# Design review: a nanobody against ribosomal protein uS17

The target is bacterial small ribosomal subunit protein uS17.

Target sequence: MAARKLQGTVVSDKMDKTRVVAVSRLAKHPIYQKMYKVTARFKAHDEQNEYKMGDVVIIEETRPVSRDKRFRIVGKI

Starting nanobody, numbered sequentially along the chain: DVQLQESGGGLVQAGGSLRLSCAASGSSFDIYHLGWWRQAPGKEREFVARIFANGFTNLADSVKGRFTISIDSAENTLALQMNRLKPEDTAVYYCFAVSDKDYWGQGTQVTVSS

Modelled complex:
């Protein structure tokens, strides 16, 4: 299965080698059939602590690095 | 899955304006960003503009100040307002969406005459 890539904004850089990334998406309401915004937060691995709060980044789904960390940051936009 | 259908292309004089629309449909979708790419004859497809679900936008330097990208959530459409059109804007314009994979429309022709 190809690794899933998501785009989001770093909203926390407090943890060592871990960033919290807010990923927004447009979903379709099943009743109203209109697009609406949904935002989810993901912990993403940043081995070098190089990404900072406010950065717009690409994260890629990986094998779990820890229980809550199944993504890594692969680039900045 | 996502289905994309462009409209609004056509022939316009240099200095004129066009508004492209892209209807997004499908039984369900999770779209992370929407955008426009274009391809002129004999050239590679090039990025024009994109808008992320959080409202952030990127535009190519060649169109900044002239083009505006927006989403109409009620109509499930993406729009590209193109002002001060130049002959070099002549191309087939493709809508694209990034979801579980990349989805592309079939394209709409924009021709700008001098």
């Amino acid at each position: 299965m190809a690794a899933r890539k998501l785009q989001g904004t770093v909203v926390s850089d407090k943890m060592d080698k871990t960033r919290v990334v807010a990923v927004s998406r447009l979903a379709k309401h099943p009743i109203y059939q209109k697009m609406y915004k949904v935002t989810a937060r993901f912990k993403a691995h940043d081995e070098q602590n190089e990404y900072k709060m406010g950065d717009v980044v690409i994260i890629e789904e990986t094998r779990p690095v820890s229980r809550d960390k199944r993504f890594r940051i692969v680039g900045k936009i | 899955d996502v289905q994309l259908q462009e409209s609004g292309g056509g022939l316009v004089q240099a200095g004129g304006s066009l508004r492209l629309s892209c209807a997004a449909s499908g039984s369900s979708f999770d779209i992370y960003h929407l955008g426009w790419w274009r391809q002129a004859p004999g050239k590679e497809r090039e990025f024009v503009a994109r808008i992320f679900a959080n409202g952030f936008t990127n535009l190519a330097d060649s169109v900044k100040g002239r083009f505006t990208i927006s989403i109409d959530s009620a109509e499930n459409t993406l729009a590209l307002q193109m002002n001060r059109l130049k002959p070099e804007d002549t191309a087939v314009y493709y809508c694209f969406a990034v979801s579980d994979k990349d989805y592309w429309g079939q394209g709409t022709q924009v021709t700008v005459s001098s």

All structures and binding effects here are model predictions, and experiments might show something different.

## CDR2 and target Q7

The first mutant, R50T with F52L, comes out behind the starting sequence in the prediction. Binder F52 originally rests against target Q7, while R50 has no consistent partner. The mutant cannot be placed reliably on the target, so the lost aromatic ring is only a possible cause.

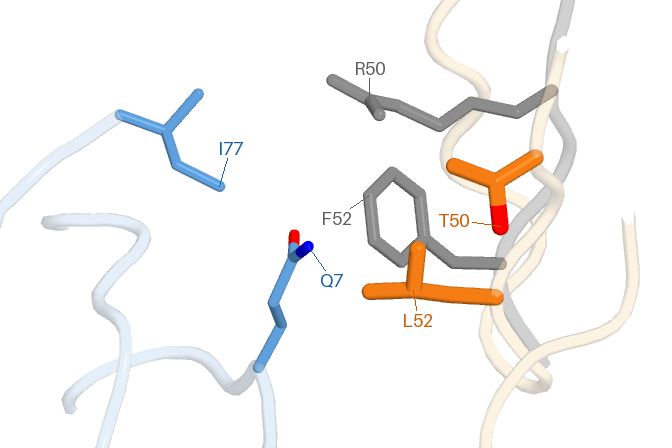
F52L and R50T near target Q7 and I77, with old side chains gray, new ones orange and target residues blue. These views use one predicted model apiece and draw its polar contacts as dashes; some don't hold up in repeat predictions, and the text doesn't count them.

F52W with F56I is computed to be favorable and becomes the parent sequence. The tryptophan keeps the packing against target Q7, and the isoleucine grazes target T9 and V56, where phenylalanine made no lasting contact. A broader ring may cover this strand better, though either mutation could be responsible.

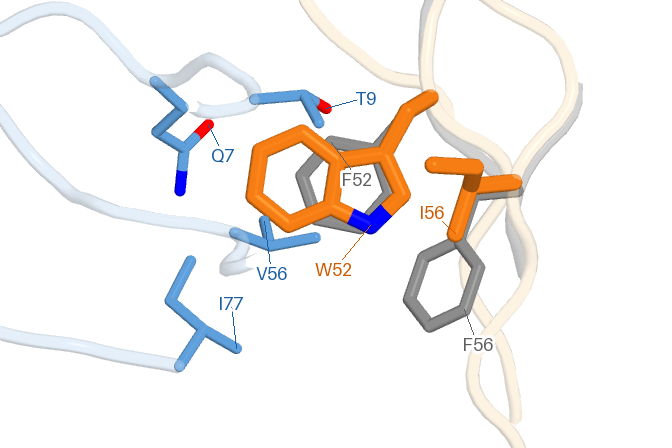
F52W and F56I beside target Q7, T9, V56 and I77.

## CDR3 and CDR2 along target R4 to Q7

On its own, V98L comes out ahead in the prediction and is kept. Valine had no stable contact, whereas leucine lies against target R4, and binder W52 now also meets target L6. The extra carbon plausibly helps it reach the nonpolar stem of the arginine.

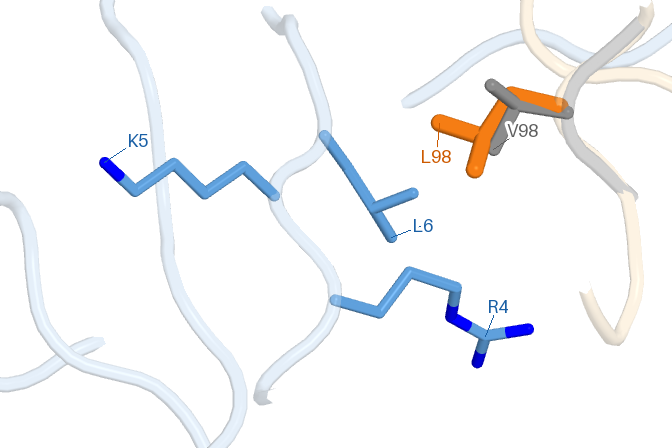
V98L near target R4, K5 and L6, with the old binder laid onto the new pose.

Combining N54T and N58K is computed to be unfavorable. Binder N54 hydrogen-bonds to target Q7, but threonine only brushes target Q7, S24 and K37, and binder W52 loses target L6. Position 58 has no steady partner in either form. The missing bond may explain the decline, though the added charge could also matter.

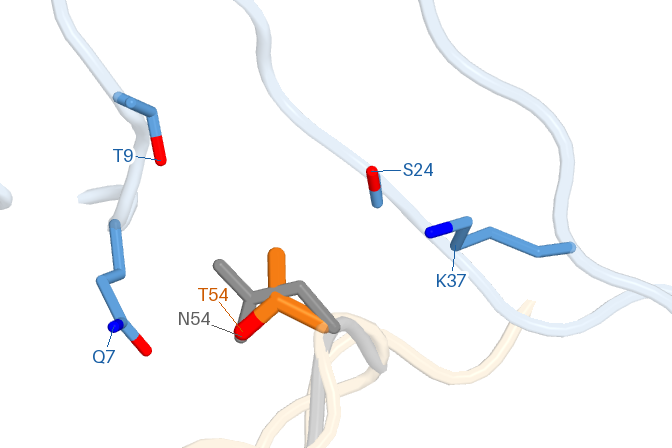
N54T among target Q7, T9, S24 and K37.

N54S with S99R comes out ahead in the prediction, and both join the parent sequence. Serine preserves the hydrogen bond to target Q7 with less bulk, while position 99 goes from a glancing contact with target R4 to a backbone hydrogen bond. Binder D30 gains a main-chain bond with target L26, although binder I56 leaves target V56. The new bonds suggest better-seated loops, without showing which mutation is responsible.

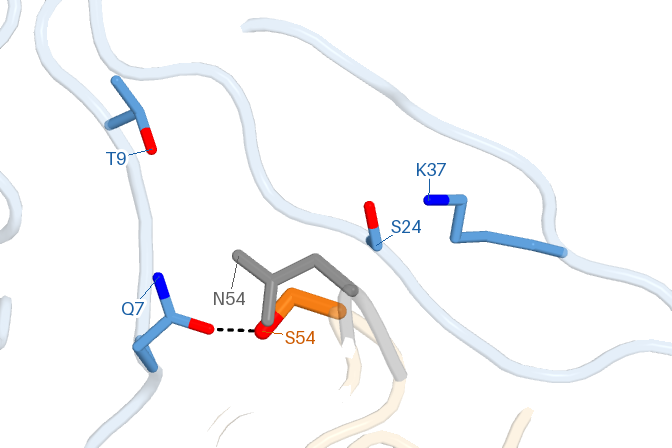
N54S among target Q7, T9, S24 and K37.

The mutant carrying L34Y and W52K is computed to be strongly unfavorable and has no dependable bound structure. In the parent sequence, W52 covers target L6 and Q7, and L34 only skims target L26 and M35. Lysine probably replaces the flat ring poorly, and tyrosine may crowd the nanobody's own core.

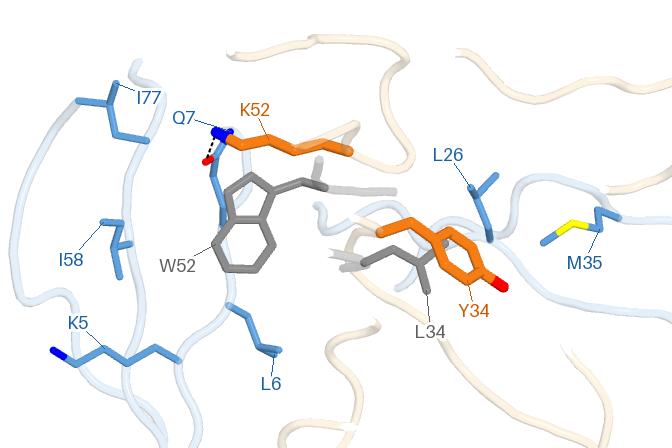
W52K and L34Y with target L6, Q7, L26 and M35.

Together, L98Y and R99N come out behind in the prediction. Tyrosine makes only light contact with target R4 and K5, asparagine loses the backbone bond to R4, and binder D30 loses its bond to target L26. A new salt bridge from binder D100 to target R4 and extra packing by binder W52 and I56 apparently do not compensate.

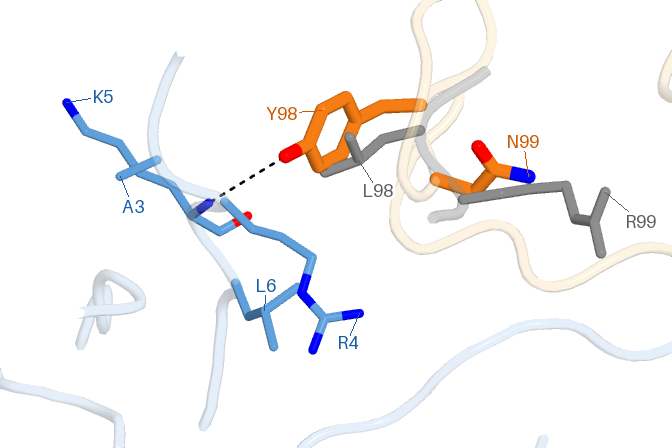
L98Y and R99N beside target A3, R4, K5 and L6.

## CDR1 and target S24 to K28

D30L with A53I is computed to be highly unfavorable. In the parent sequence, D30 forms a salt bridge with target R25, and A53 nestles against target S24, R25 and L26. Lost charge pairing and crowding are both plausible, but the mutant's placement is too uncertain to tell.

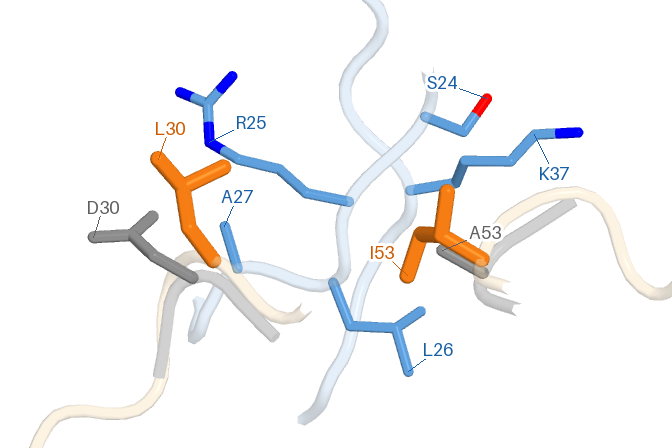
A53I and D30L near target S24, R25 and L26, with the mutant laid onto the earlier design's pose.

The prediction puts S28W with L98F far behind the parent sequence. Serine scarcely reached target K28; tryptophan lies across target A27, K28 and M35, exactly the contacts that binder F29 now loses. F98 still meets target R4, and binder W52 and I56 gain packing. The tryptophan seems to displace a better-fitting neighbor, though its effect is not isolated.

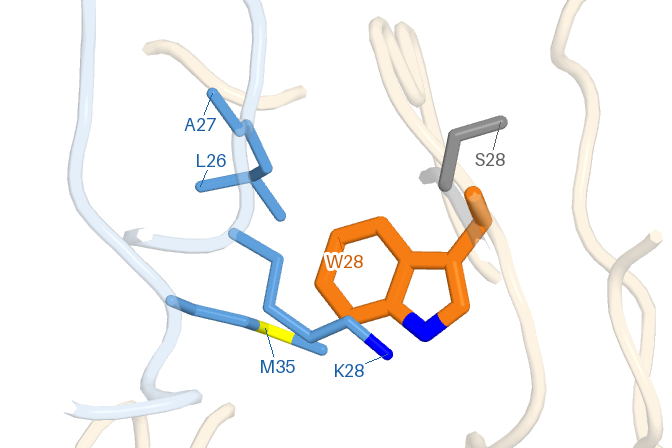
S28W near target A27, K28 and M35, with the old binder laid onto the new pose.

## CDR2 between target I77 and L26

H33M with N58E is computed to be favorable, and both are carried forward. Position 33 has no regular target contact before or after, and the glutamate just reaches target I77. Binder W52 adds packing against target I58, and binder I56 regains target V56. The benefit may be indirect, through loop positioning or added negative charge facing a basic target.

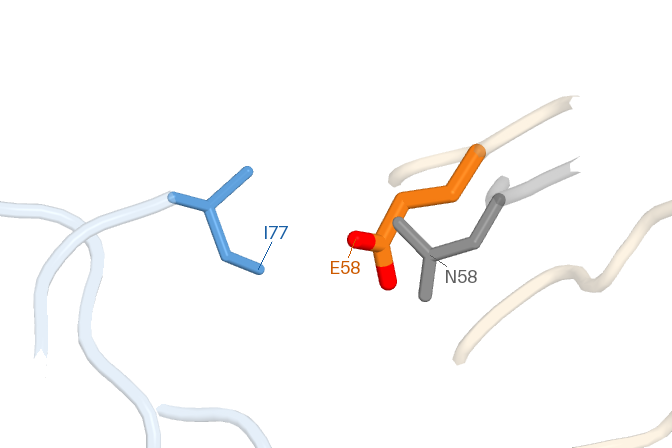
N58E beside target I77.

With L34E and W52P, the mutant comes out far behind in the prediction, and no trustworthy complex emerges. Proline removes the ring that spanned target L6, Q7 and I58 and may distort CDR2. Glutamate replaces a leucine that hardly meets the target, possibly burying a charge within the nanobody.

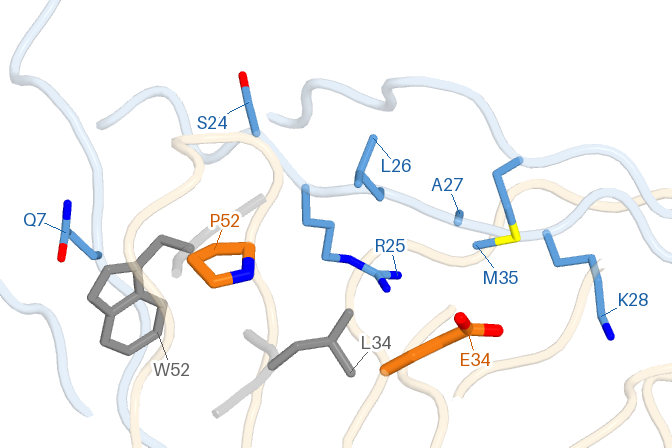
W52P and L34E with target Q7, R25, L26 and M35.

A53V paired with L98G is computed to be very unfavorable. Valine keeps alanine's contacts and adds target K37, but glycine gives up target R4. Binder A24 and I56 gain packing, while the main-chain bonds from binder D30 to target L26 and binder S73 to target M35 disappear. This suggests a shift of the whole binder that sacrifices backbone pairing.

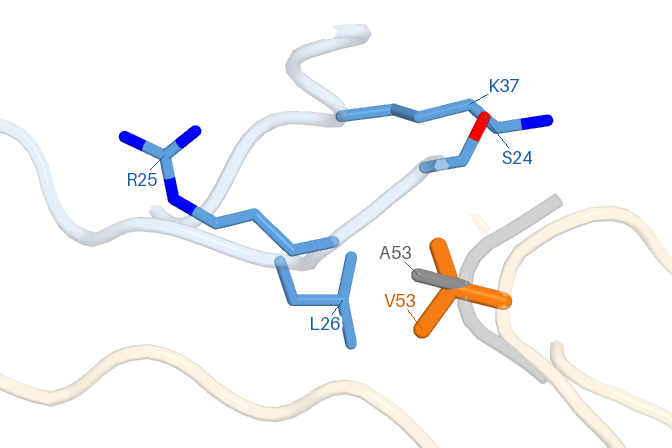
A53V against target S24, R25, L26 and K37.

I56Q and L98F together come out behind in the prediction. Glutamine retains target V56 and also reaches target Q7 and I77, while phenylalanine, like leucine, rests on target R4. The contacts do not explain the decline.

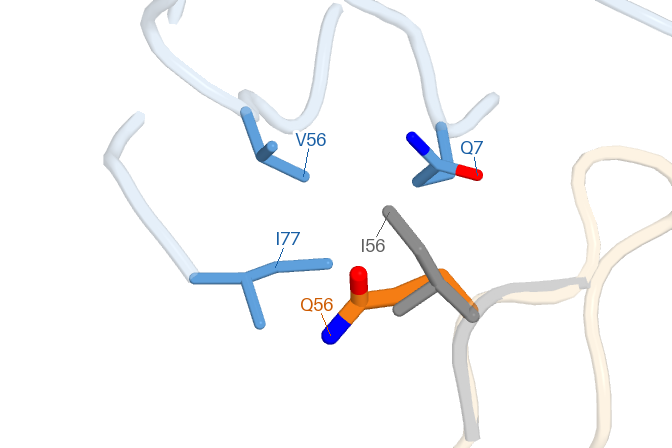
I56Q near target Q7, V56 and I77.

## Around target R25 and Q7

D30E with L98V is computed to be unfavorable. Glutamate still lies against target R25 but loses both the salt bridge and the main-chain bond to target L26. Valine maintains contact with target R4 here; binder W52 picks up target K5, and binder I56 loses target V56. Side-chain length, as well as charge, appears to matter at position 30, although L98V reverses an earlier gain.

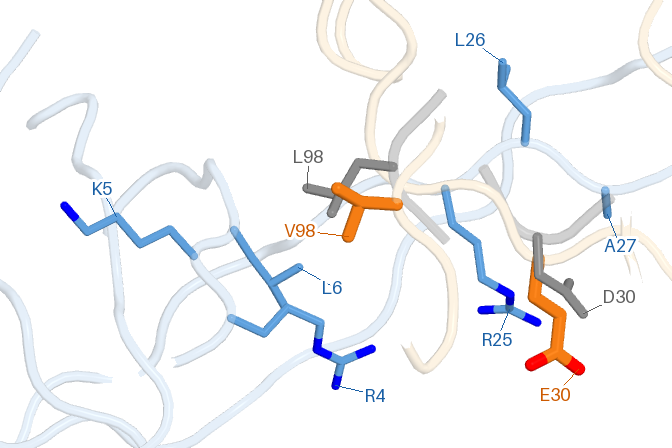
D30E and L98V with target R4, K5, R25 and L26.

In the prediction, S54K with I56S comes out behind. Both new side chains hydrogen-bond to target Q7, as does binder E58. However, position 56 no longer packs against target V56, and binder W52 loses target I58. Extra polar bonds seem a poor exchange for this hydrophobic contact.

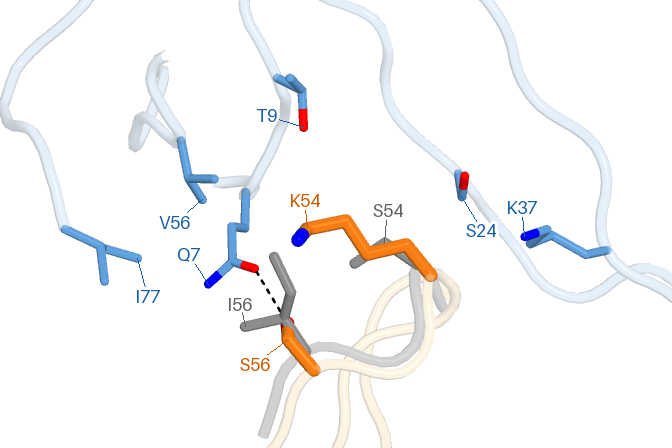
S54K and I56S near target Q7, K37 and V56.

The single mutation S54R is computed to be strongly unfavorable. Serine's hydrogen bond to target Q7 gives way to one between arginine and target T9. A long, positive side chain probably fits poorly here, perhaps partly because target K37 is nearby.

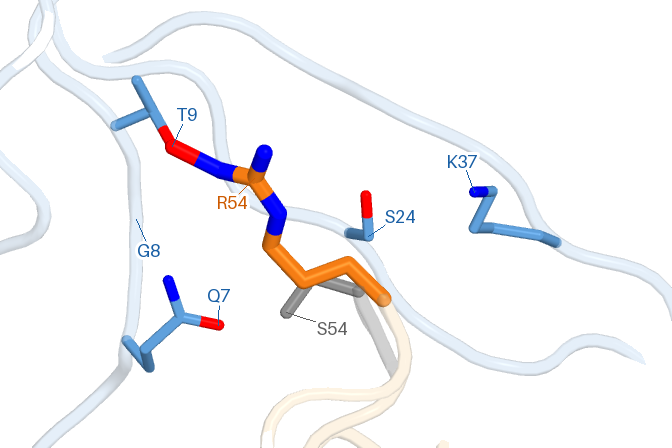
S54R among target Q7, T9, S24 and K37.

D30L alone comes out behind in the prediction. Leucine packs against target R25 and A27, but the salt bridge and the main-chain bond to target L26 are gone, which suggests that packing cannot replace them. The drop is smaller than when A53I accompanied it, hinting that bulk at position 53 has its own cost, though the parent sequences differ.

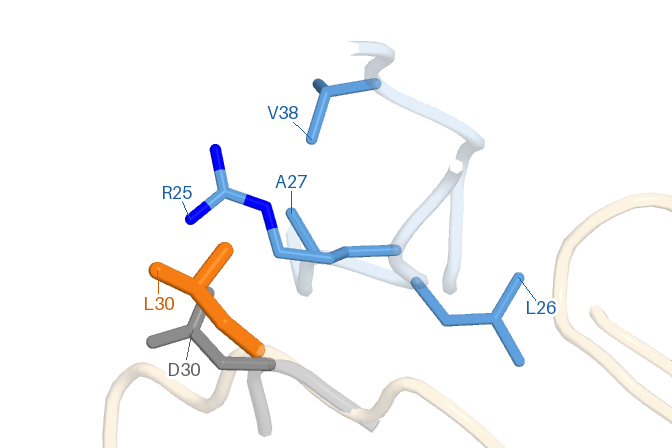
D30L beside target R25, L26 and A27.

Y32L with S54T falls far behind in the prediction. Tyrosine spanned target L6, V23 and R25, whereas leucine reaches only L6. Threonine keeps the hydrogen bond to target Q7, and binder I56 moves from target V56 to Q7. The lost aromatic coverage is the likelier cause, but threonine may contribute.

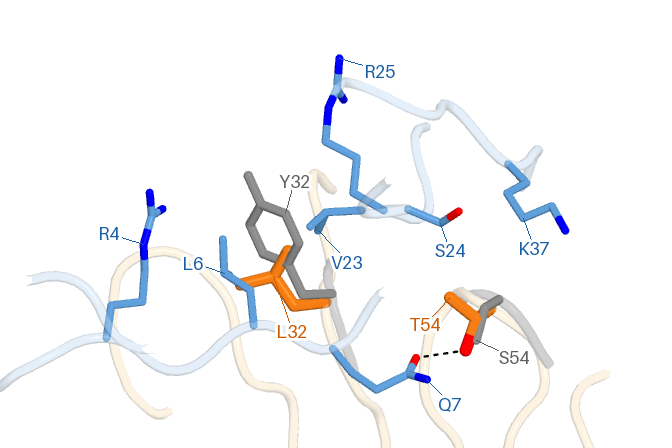
Y32L and S54T with target L6, Q7, V23 and R25.

W52R with A53V is computed to be unfavorable by a wide margin, leaving the binding geometry unresolved. Arginine replaces the ring that covered target L6, Q7 and I58, and valine enlarges the side chain facing target S24 to L26. Charge on a partly hydrophobic patch and crowding could each play a role.

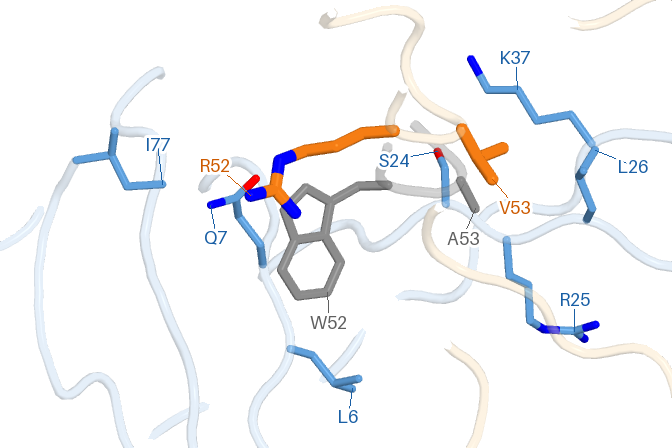
A53V and W52R near target L6, Q7, S24 and R25.

## The whole interface

The best design carries H33M, F52W, N54S, F56I, N58E, V98L and S99R. It comes out far ahead of the starting nanobody in the prediction, and its interface is modelled with confidence.

Final sequence: DVQLQESGGGLVQAGGSLRLSCAASGSSFDIYMLGWWRQAPGKEREFVARIWASGITELADSVKGRFTISIDSAENTLALQMNRLKPEDTAVYYCFALRDKDYWGQGTQVTVSS

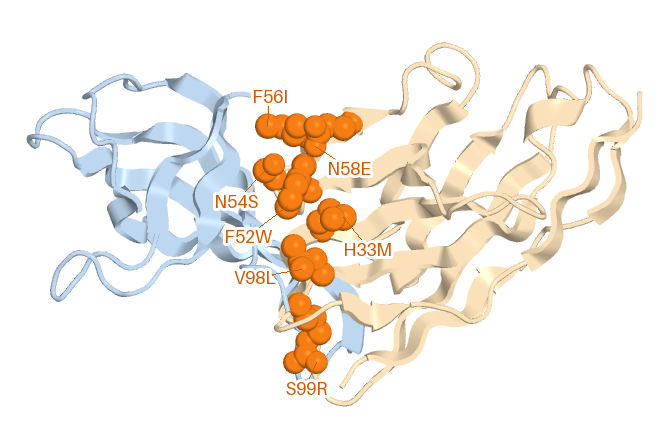
The final complex, with the target pale blue, the binder pale orange and side chains that differ from the start as orange spheres.

The predictions favor a binder anchored through backbone hydrogen bonds. Binder D30 and I31 pair with target L26, binder G26 bonds to target K28, and framework residues S73, A74 and N76 hold target Q33 to M35 through bonds and packing. Around these, the preferred CDR1 has aspartate at 30 for target R25, F29 over target A27, K28 and M35, and Y32 across target L6, V23 and R25.

In CDR2, they favor a large aromatic at 52, a small residue at 53, a compact hydrogen-bonding side chain at 54 for target Q7, and an aliphatic one at 56. In CDR3, leucine at 98 and a backbone bond from R99 engage target R4. Binder M33 and E58 accompany a gain with little direct contact, and among the retained mutations only V98L is tested alone.

The predictions argue most directly against arginine at 54 and leucine at 30. Paired mutations also caution against losing the rings at 32 and 52, adding bulk at 28 or 53, replacing L34, and putting glycine or an aromatic at 98. Added contacts tend to be disfavored when they come at the expense of backbone pairing or established aromatic packing.